# Designing a minibinder against ComGG

The target is ComG operon protein 7 (ComGG) from Aureibacillus halotolerans, possibly a single domain of it. Its binding site combines a helix rich in aromatic and aliphatic side chains with neighbouring strand and loop residues.

Target sequence: MSEERMIYLDQLLHYGAAYTVHLIQKEQTEEQRWPEESWKETMTFDEGTITSTIEPDASELLQVTIKAEGHHEEWARAHFSYDIELEKVIEWRAY

Starting 65-residue binder: MSYREALKEIAKEENVDEESVLRVAKAFQENGGKASPDLVSPSLSPEEVQKIFKVMAKVFLKLNQ

Predicted structure:
């Protein structure tokens, strides 16, 4: 995998994370409830696809996994927690 | 080609408001290229946000080729 492709996939992870946080905040504001089951969103970009998986946690955290997939099975992945009360992304980890 | 020129061209191609893309792109730059909760206006629909990030991704590709 070229260095330029990995840099692009890393950038897509951040775009996907921002989009996912936006969706979470819209759900909280407009529905005033949390999802009770896992939730999945997909974004398609030129030369890449982002899949977000959001899993509720009993401790009032949402566990989010972002996967960016490029060509030739190139991929990058990140995980973070979203704290409902603090309205913050915490514990970002990229693989 | 400059970042601003690429953004203007691609926003036009994708039929997305240039100022909206610029605002989000600037917020990202000021945050070191990383996501944070307040990067996008809560008044934007999920579809509008998707389009903005699609433009930003295309600009990134164009300038890094």

All structures and binding effects here are computed, and only experiments could confirm them. Each design is made from and compared with the parent, the best binder so far. Substitutions are always in the binder.

## Design 1

Q: Glu18 and Lys26 in binder helix 2 make no steady contact. In helix 3, Val49 touches target Tyr19 and His22, and Leu61 target Tyr8, Asp46 and Glu47. What follows from Glu18 to Leu, Lys26 to Glu, Val49 to Ala and Leu61 to Lys?

A: Predicted affinity is much lower, and the parent stays. No reliable complex emerges, so contacts cannot identify the cause.

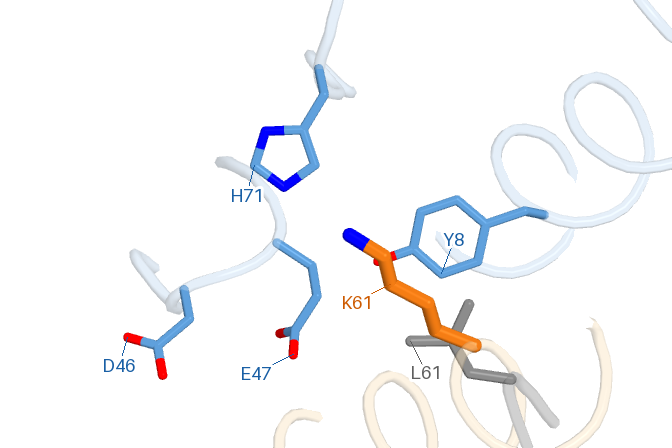
Leu61 to Lys near target Tyr8, Asp46 and Glu47, with the old side chain gray, the new orange and target residues blue. Only one of the repeated predictions is pictured each time, with dashes for its possible hydrogen bonds; the text counts only contacts that most of the models share.

## Design 2

Q: In binder helix 3, Pro46 touches target Leu23 and Lys26, and Lys54 target Phe45. What happens with Pro46 to Asp and Lys54 to Ile, plus Val49 to Ala and Leu61 to Lys again?

A: Predicted affinity is higher, and all four substitutions enter the new parent. Binder Asp46 forms a salt bridge with target Lys26, and binder Lys61 another with target Glu47. Ala49 keeps valine's partners, while Ile54 only grazes the target. Charge pairing plausibly helps, though no substitution is isolated.

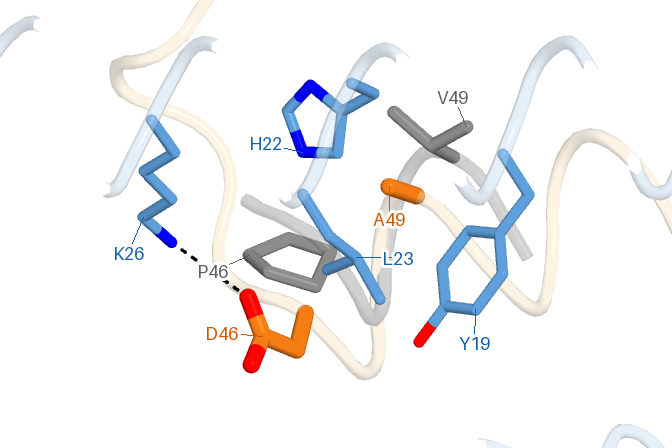
Pro46 to Asp and Val49 to Ala beside target Tyr19, His22, Leu23 and Lys26.

## Design 3

Q: In the binder loop, Ser36 grazes target Val21, Pro37 rests on target Val21, Gln25 and Glu87, and Leu44 has a backbone hydrogen bond with target Lys26. How do Ser36 to Leu, Pro37 to Val and Leu44 to Tyr fare?

A: They are predicted to be very damaging and are dropped. Tyr44 keeps the backbone bond, but Leu36 and Val37 only brush the target. Proline's rigid ring may help seat this loop.

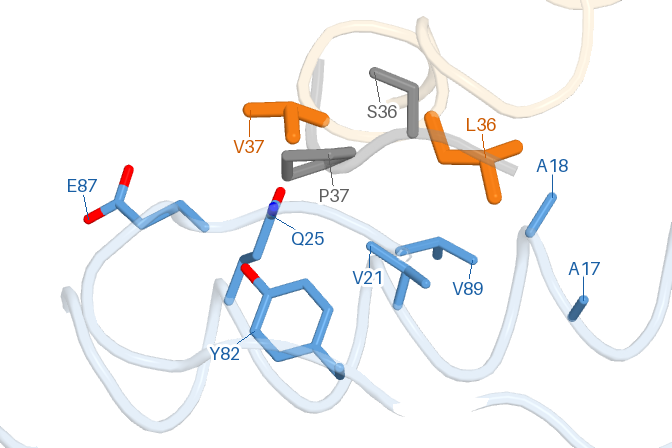
Pro37 to Val and Ser36 to Leu near target Val21, Gln25 and Glu87.

## Design 4

Q: Further along the binder loop, Ser41 skims target His22, and Pro42 target His22 and Lys26. What do Ser41 to Thr, Pro42 to Ala and Pro37 to Thr do?

A: Predicted affinity is lower, so the parent stays. Thr41 hydrogen-bonds to target His22, but Thr37 leaves target Val21 and Gln25, and the salt bridge to target Lys26 disappears. The new bonding apparently cannot offset these losses.

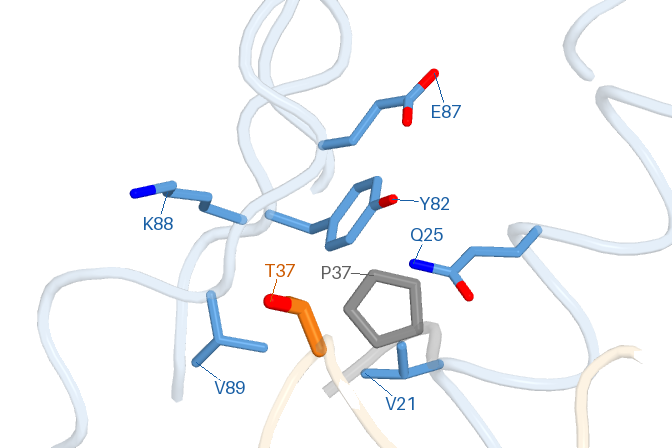
Pro37 to Thr among target Val21, Gln25, Tyr82, Glu87 and Lys88.

## Design 5

Q: Binder Phe28, in helix 2, covers target His14, Tyr15 and Ala18; Met56, in helix 3, also meets target Tyr15. What comes of Phe28 to Val, Pro37 to Tyr, Ile54 to Met and Met56 to Trp?

A: The set is predicted to be highly damaging and is discarded. No dependable binding mode appears. Valine may leave a gap where the ring lay, while tryptophan may crowd target Tyr15.

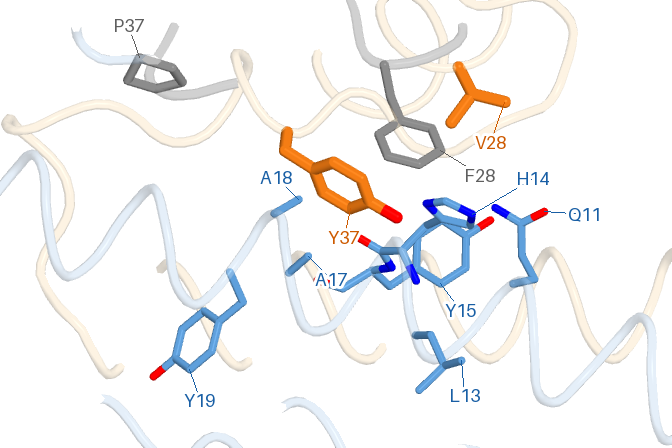
Pro37 to Tyr and Phe28 to Val, overlaid on the parent's pose, with target His14, Tyr15 and Ala18.

## Design 6

Q: Binder loop residue Ala35 touches target Ala17 and Ala18. Gln50, in helix 3, touches target Tyr19 and Met43 and hydrogen-bonds to the target Thr42 backbone. What about Ala35 to Pro, Ser41 to Pro, Ala49 to Val and Gln50 to Lys?

A: They are predicted to be tolerated, with about equal affinity, and the parent is retained. Pro35 additionally reaches target Val89, Pro41 makes no steady contact, and Val49 and Lys50 keep their predecessors' partners. That continuity probably explains the tie.

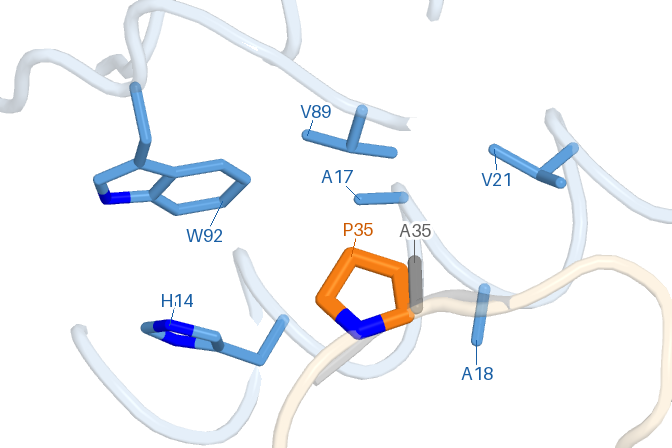
Ala35 to Pro beside target Ala17, Ala18 and Val89.

## Design 7

Q: Phe60, in binder helix 3, lies against target Ile7, Tyr8 and Gln11. How does Phe60 to Tyr fare with Phe28 to Leu, Pro37 to Ile and Met56 to Tyr?

A: Predicted affinity is far lower, with no trustworthy pose, and the parent stays. Reshaping several hydrophobic contacts at once may spoil the fit along the target helix.

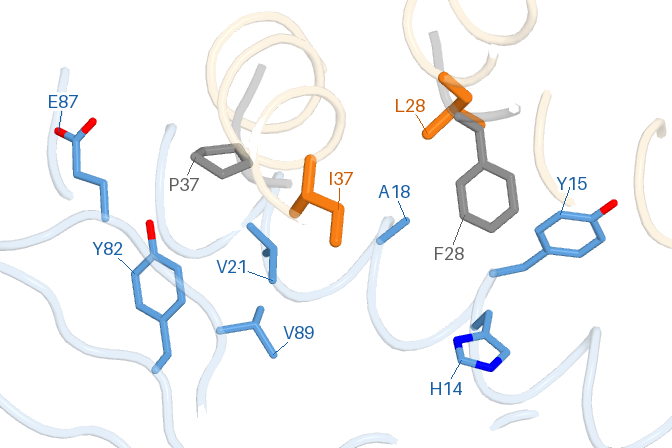
Pro37 to Ile and Phe28 to Leu, overlaid on the parent's pose, near target His14, Tyr15 and Val21.

## Design 8

Q: Binder Asp46 touches target Leu23 and pairs with target Lys26, while Ile54 skims target Thr44 and Phe45. What results from Asp46 to Pro, Ile54 to Gln, Ala35 to Pro and Ala49 to Val?

A: This combination is predicted to be strongly damaging and is dropped; its placement is uncertain. Since Pro35 and Val49 are tolerated in design 6, suspicion falls on the removed charge or the polar Gln54, although the starting binder does dock with Pro46.

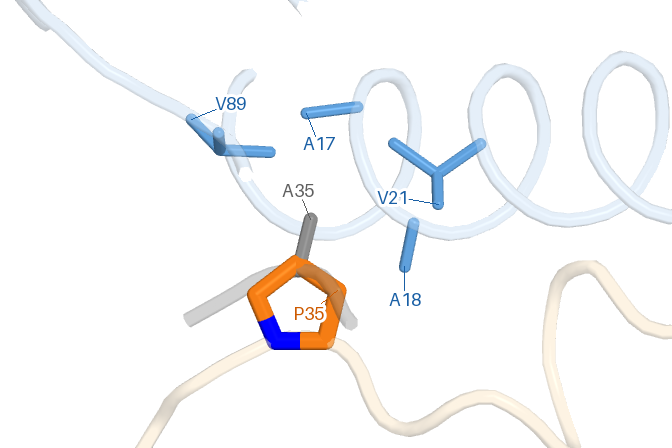
Ala35 to Pro, overlaid on the parent's pose, beside target Ala17, Ala18 and Val89.

## Design 9

Q: Binder Phe28 and Phe60 lie on the target helix, which Pro42 only brushes. What is the effect of Phe28 to Ile, Pro42 to Ala and Phe60 to Leu?

A: Predicted affinity is much lower, and the parent stands. The binder finds no convincing pose, perhaps because smaller, branched side chains cannot replace broad aromatic faces.

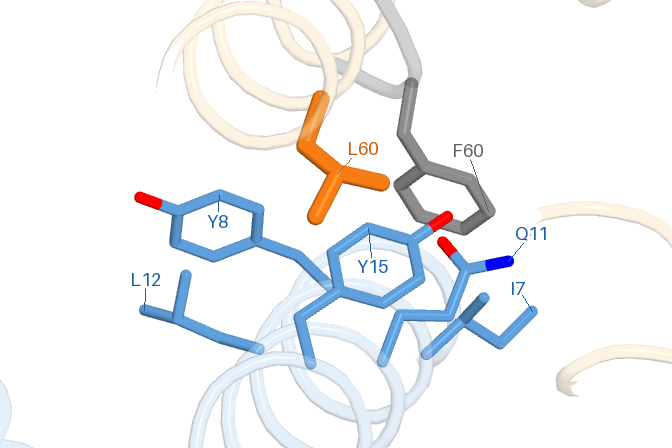
Phe60 to Leu near target Ile7, Tyr8 and Gln11.

## Design 10

Q: Binder Ala35 and Ser36 sit by target Ala17 and Val21, respectively. How do Ala35 to Pro and Ser36 to Asp perform with Asp46 to Ala and Ile54 to Met?

A: They are predicted to be very damaging and are not kept. No reliable complex forms. Alanine cannot pair with target Lys26, and Asp36 may bring unwelcome charge near target Val21 and Glu87.

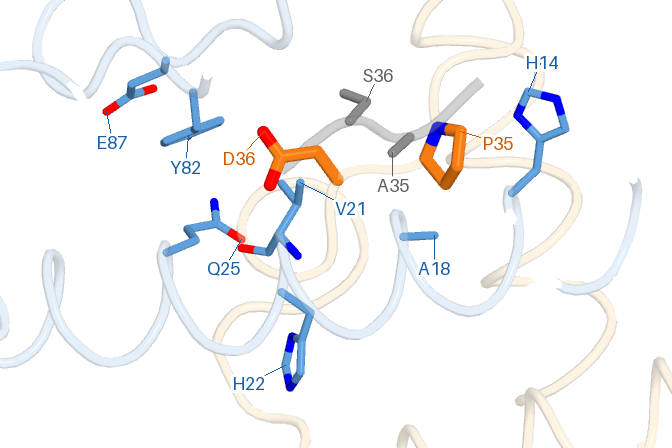
Ala35 to Pro and Ser36 to Asp, overlaid on the parent's pose, near target Ala18, Val21 and Glu87.

## Design 11

Q: Ala57, in binder helix 3, sits against target Tyr15, between binder Gln50 and Phe60 on the contact face. What follows from Gln50 to Asn, Ala57 to Leu and Phe60 to His?

A: Predicted affinity is far lower, leaving the parent in place. Without a credible pose the reasons are tentative: leucine may push the helices apart, asparagine may fall short of the target backbone, and histidine is more polar than phenylalanine.

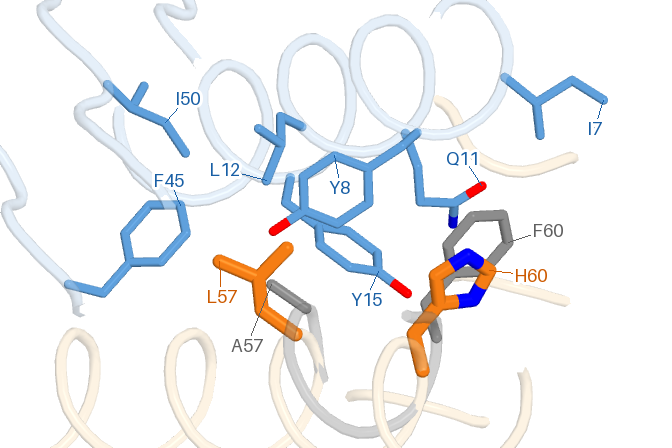
Ala57 to Leu and Phe60 to His among target Ile7, Tyr8, Tyr15 and Phe45.

## Design 12

Q: Binder loop residue Val40 rests on target His22, as does Ala49. What happens with Val40 to Thr, Ala49 to Val and Pro37 to Ala?

A: Predicted affinity is lower, and the parent stays. Thr40 hydrogen-bonds to target His22 and Val49 keeps the same partners, but Ala37 retains only target Glu87. Losing contact with target Val21 and Gln25 is a likely cost.

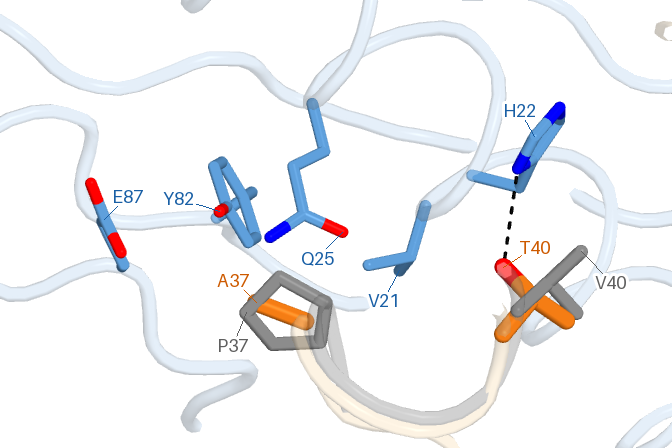
Pro37 to Ala and Val40 to Thr near target Val21, His22, Gln25 and Glu87.

## Design 13

Q: Lys58, in binder helix 3, forms a salt bridge with target Asp46. How does Lys58 to Arg fare alongside Val40 to Asp, Leu44 to Lys and Phe60 to Leu?

A: The group is predicted to be severely damaging and is discarded, with no dependable pose. Arginine preserves the charge, so the lost ring or newly charged loop seems more suspect.

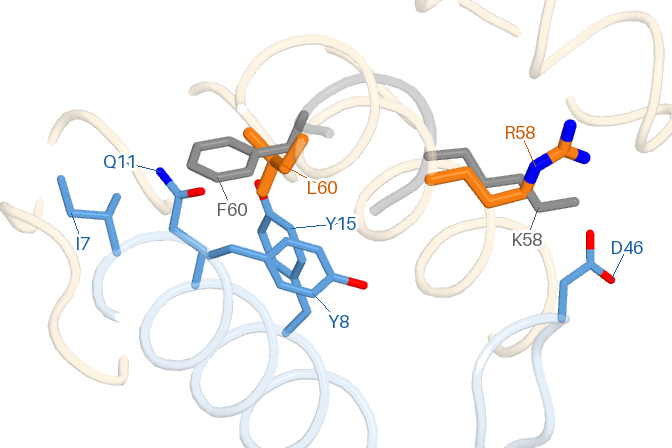
Phe60 to Leu and Lys58 to Arg near target Ile7, Tyr8, Gln11 and Asp46.

## Design 14

Q: Binder loop residue Leu39 grazes target Ala18, and Lys61 touches target Tyr8 while pairing with target Glu47. What do Leu39 to Ile, Met56 to Asn, Phe60 to Tyr and Lys61 to Met bring?

A: Predicted affinity is much lower, so the parent remains. Docking is uncertain. Methionine cannot form the salt bridge, and short, polar asparagine may cover target Tyr15 poorly.

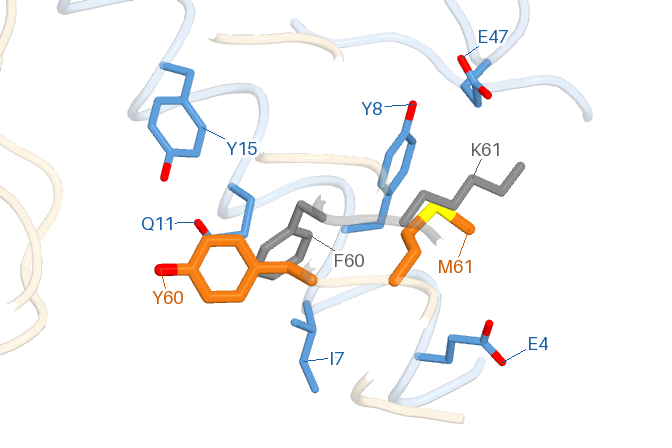
Phe60 to Tyr and Lys61 to Met beside target Ile7, Tyr8, Gln11 and Glu47.

## Design 15

Q: Phe53, in binder helix 3, nestles among target Tyr15, Ala18 and Tyr19. What results from Phe53 to Tyr with Pro42 to Ile, Leu44 to Val and Ala49 to Leu?

A: These substitutions are predicted to be highly damaging and are dropped. No reliable arrangement emerges; the added hydroxyl or the larger Leu49 may crowd the surface around target Tyr19.

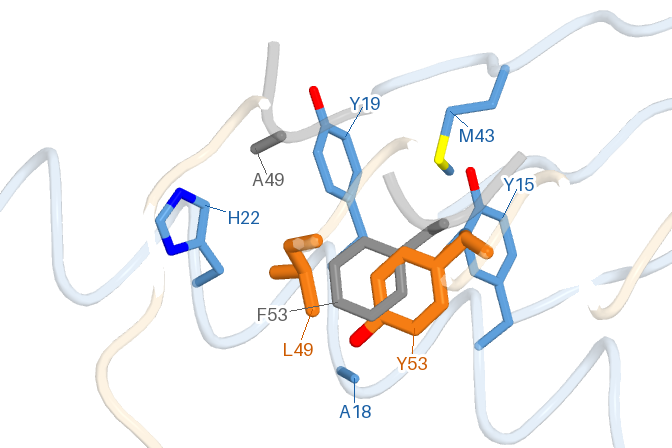
Phe53 to Tyr and Ala49 to Leu against target Tyr15, Ala18, Tyr19 and His22.

## Design 16

Q: Binder Glu14 in helix 1 and Ser20 in helix 2 lack steady contacts, while Val40 touches target His22. What comes of Glu14 to Asp, Ser20 to Asn and Val40 to Thr?

A: The set is predicted to be advantageous and becomes the parent. Thr40, similar in shape to valine, both touches and hydrogen-bonds to target His22. Binder Ile54 settles onto target Phe45, though the salt bridge to target Asp46 is lost. Threonine plausibly helps, but it also appears in design 12, which lacks Pro37, and Asp14 and Asn20 could act indirectly despite making no steady contact.

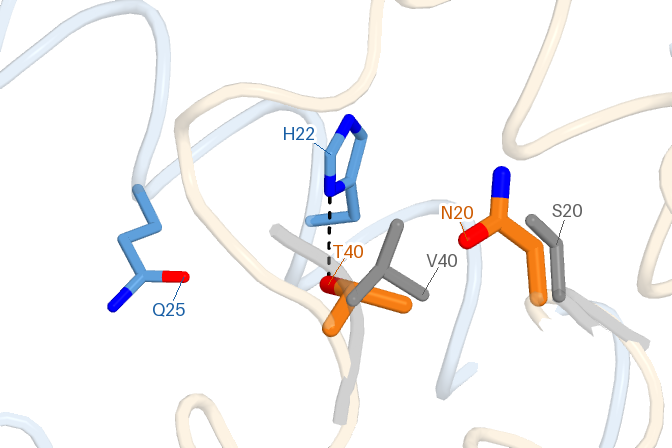
Val40 to Thr and Ser20 to Asn with target His22 and Gln25.

## What the target wants

Design 16 is best overall, with a confidently modelled interface and predicted affinity far higher than at the start. It combines the substitutions of designs 2 and 16.

Final sequence: MSYREALKEIAKEDNVDEENVLRVAKAFQENGGKASPDLTSPSLSDEEAQKIFIVMAKVFKKLNQ

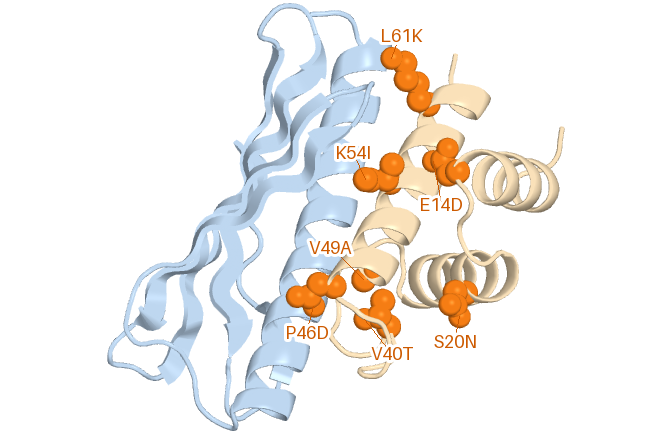
The final complex, with the target pale blue, the binder pale orange and side chains differing from the start as orange spheres.

The predictions favor a hydrophobic face of binder Phe28, Phe53, Met56 and Phe60 along the target helix from Ile7 to Tyr19, with small Ala57 against target Tyr15 and Phe45. Binder position 49 accommodates alanine or valine, and position 50 glutamine or lysine. In the loop, they favor Pro37 against target Val21 and Gln25, and Thr40 bonding to target His22.

At the edges, they favor binder Ile54 on target Phe45, Lys61 paired with target Glu47, and Asp46 by target Leu23, although that aspartate's salt bridge is absent from the final model. They disfavor designs that replace Pro37, Met56 or the interface phenylalanines, or put leucine at 49 or 57. Because substitutions always come in groups, each preference remains an inference.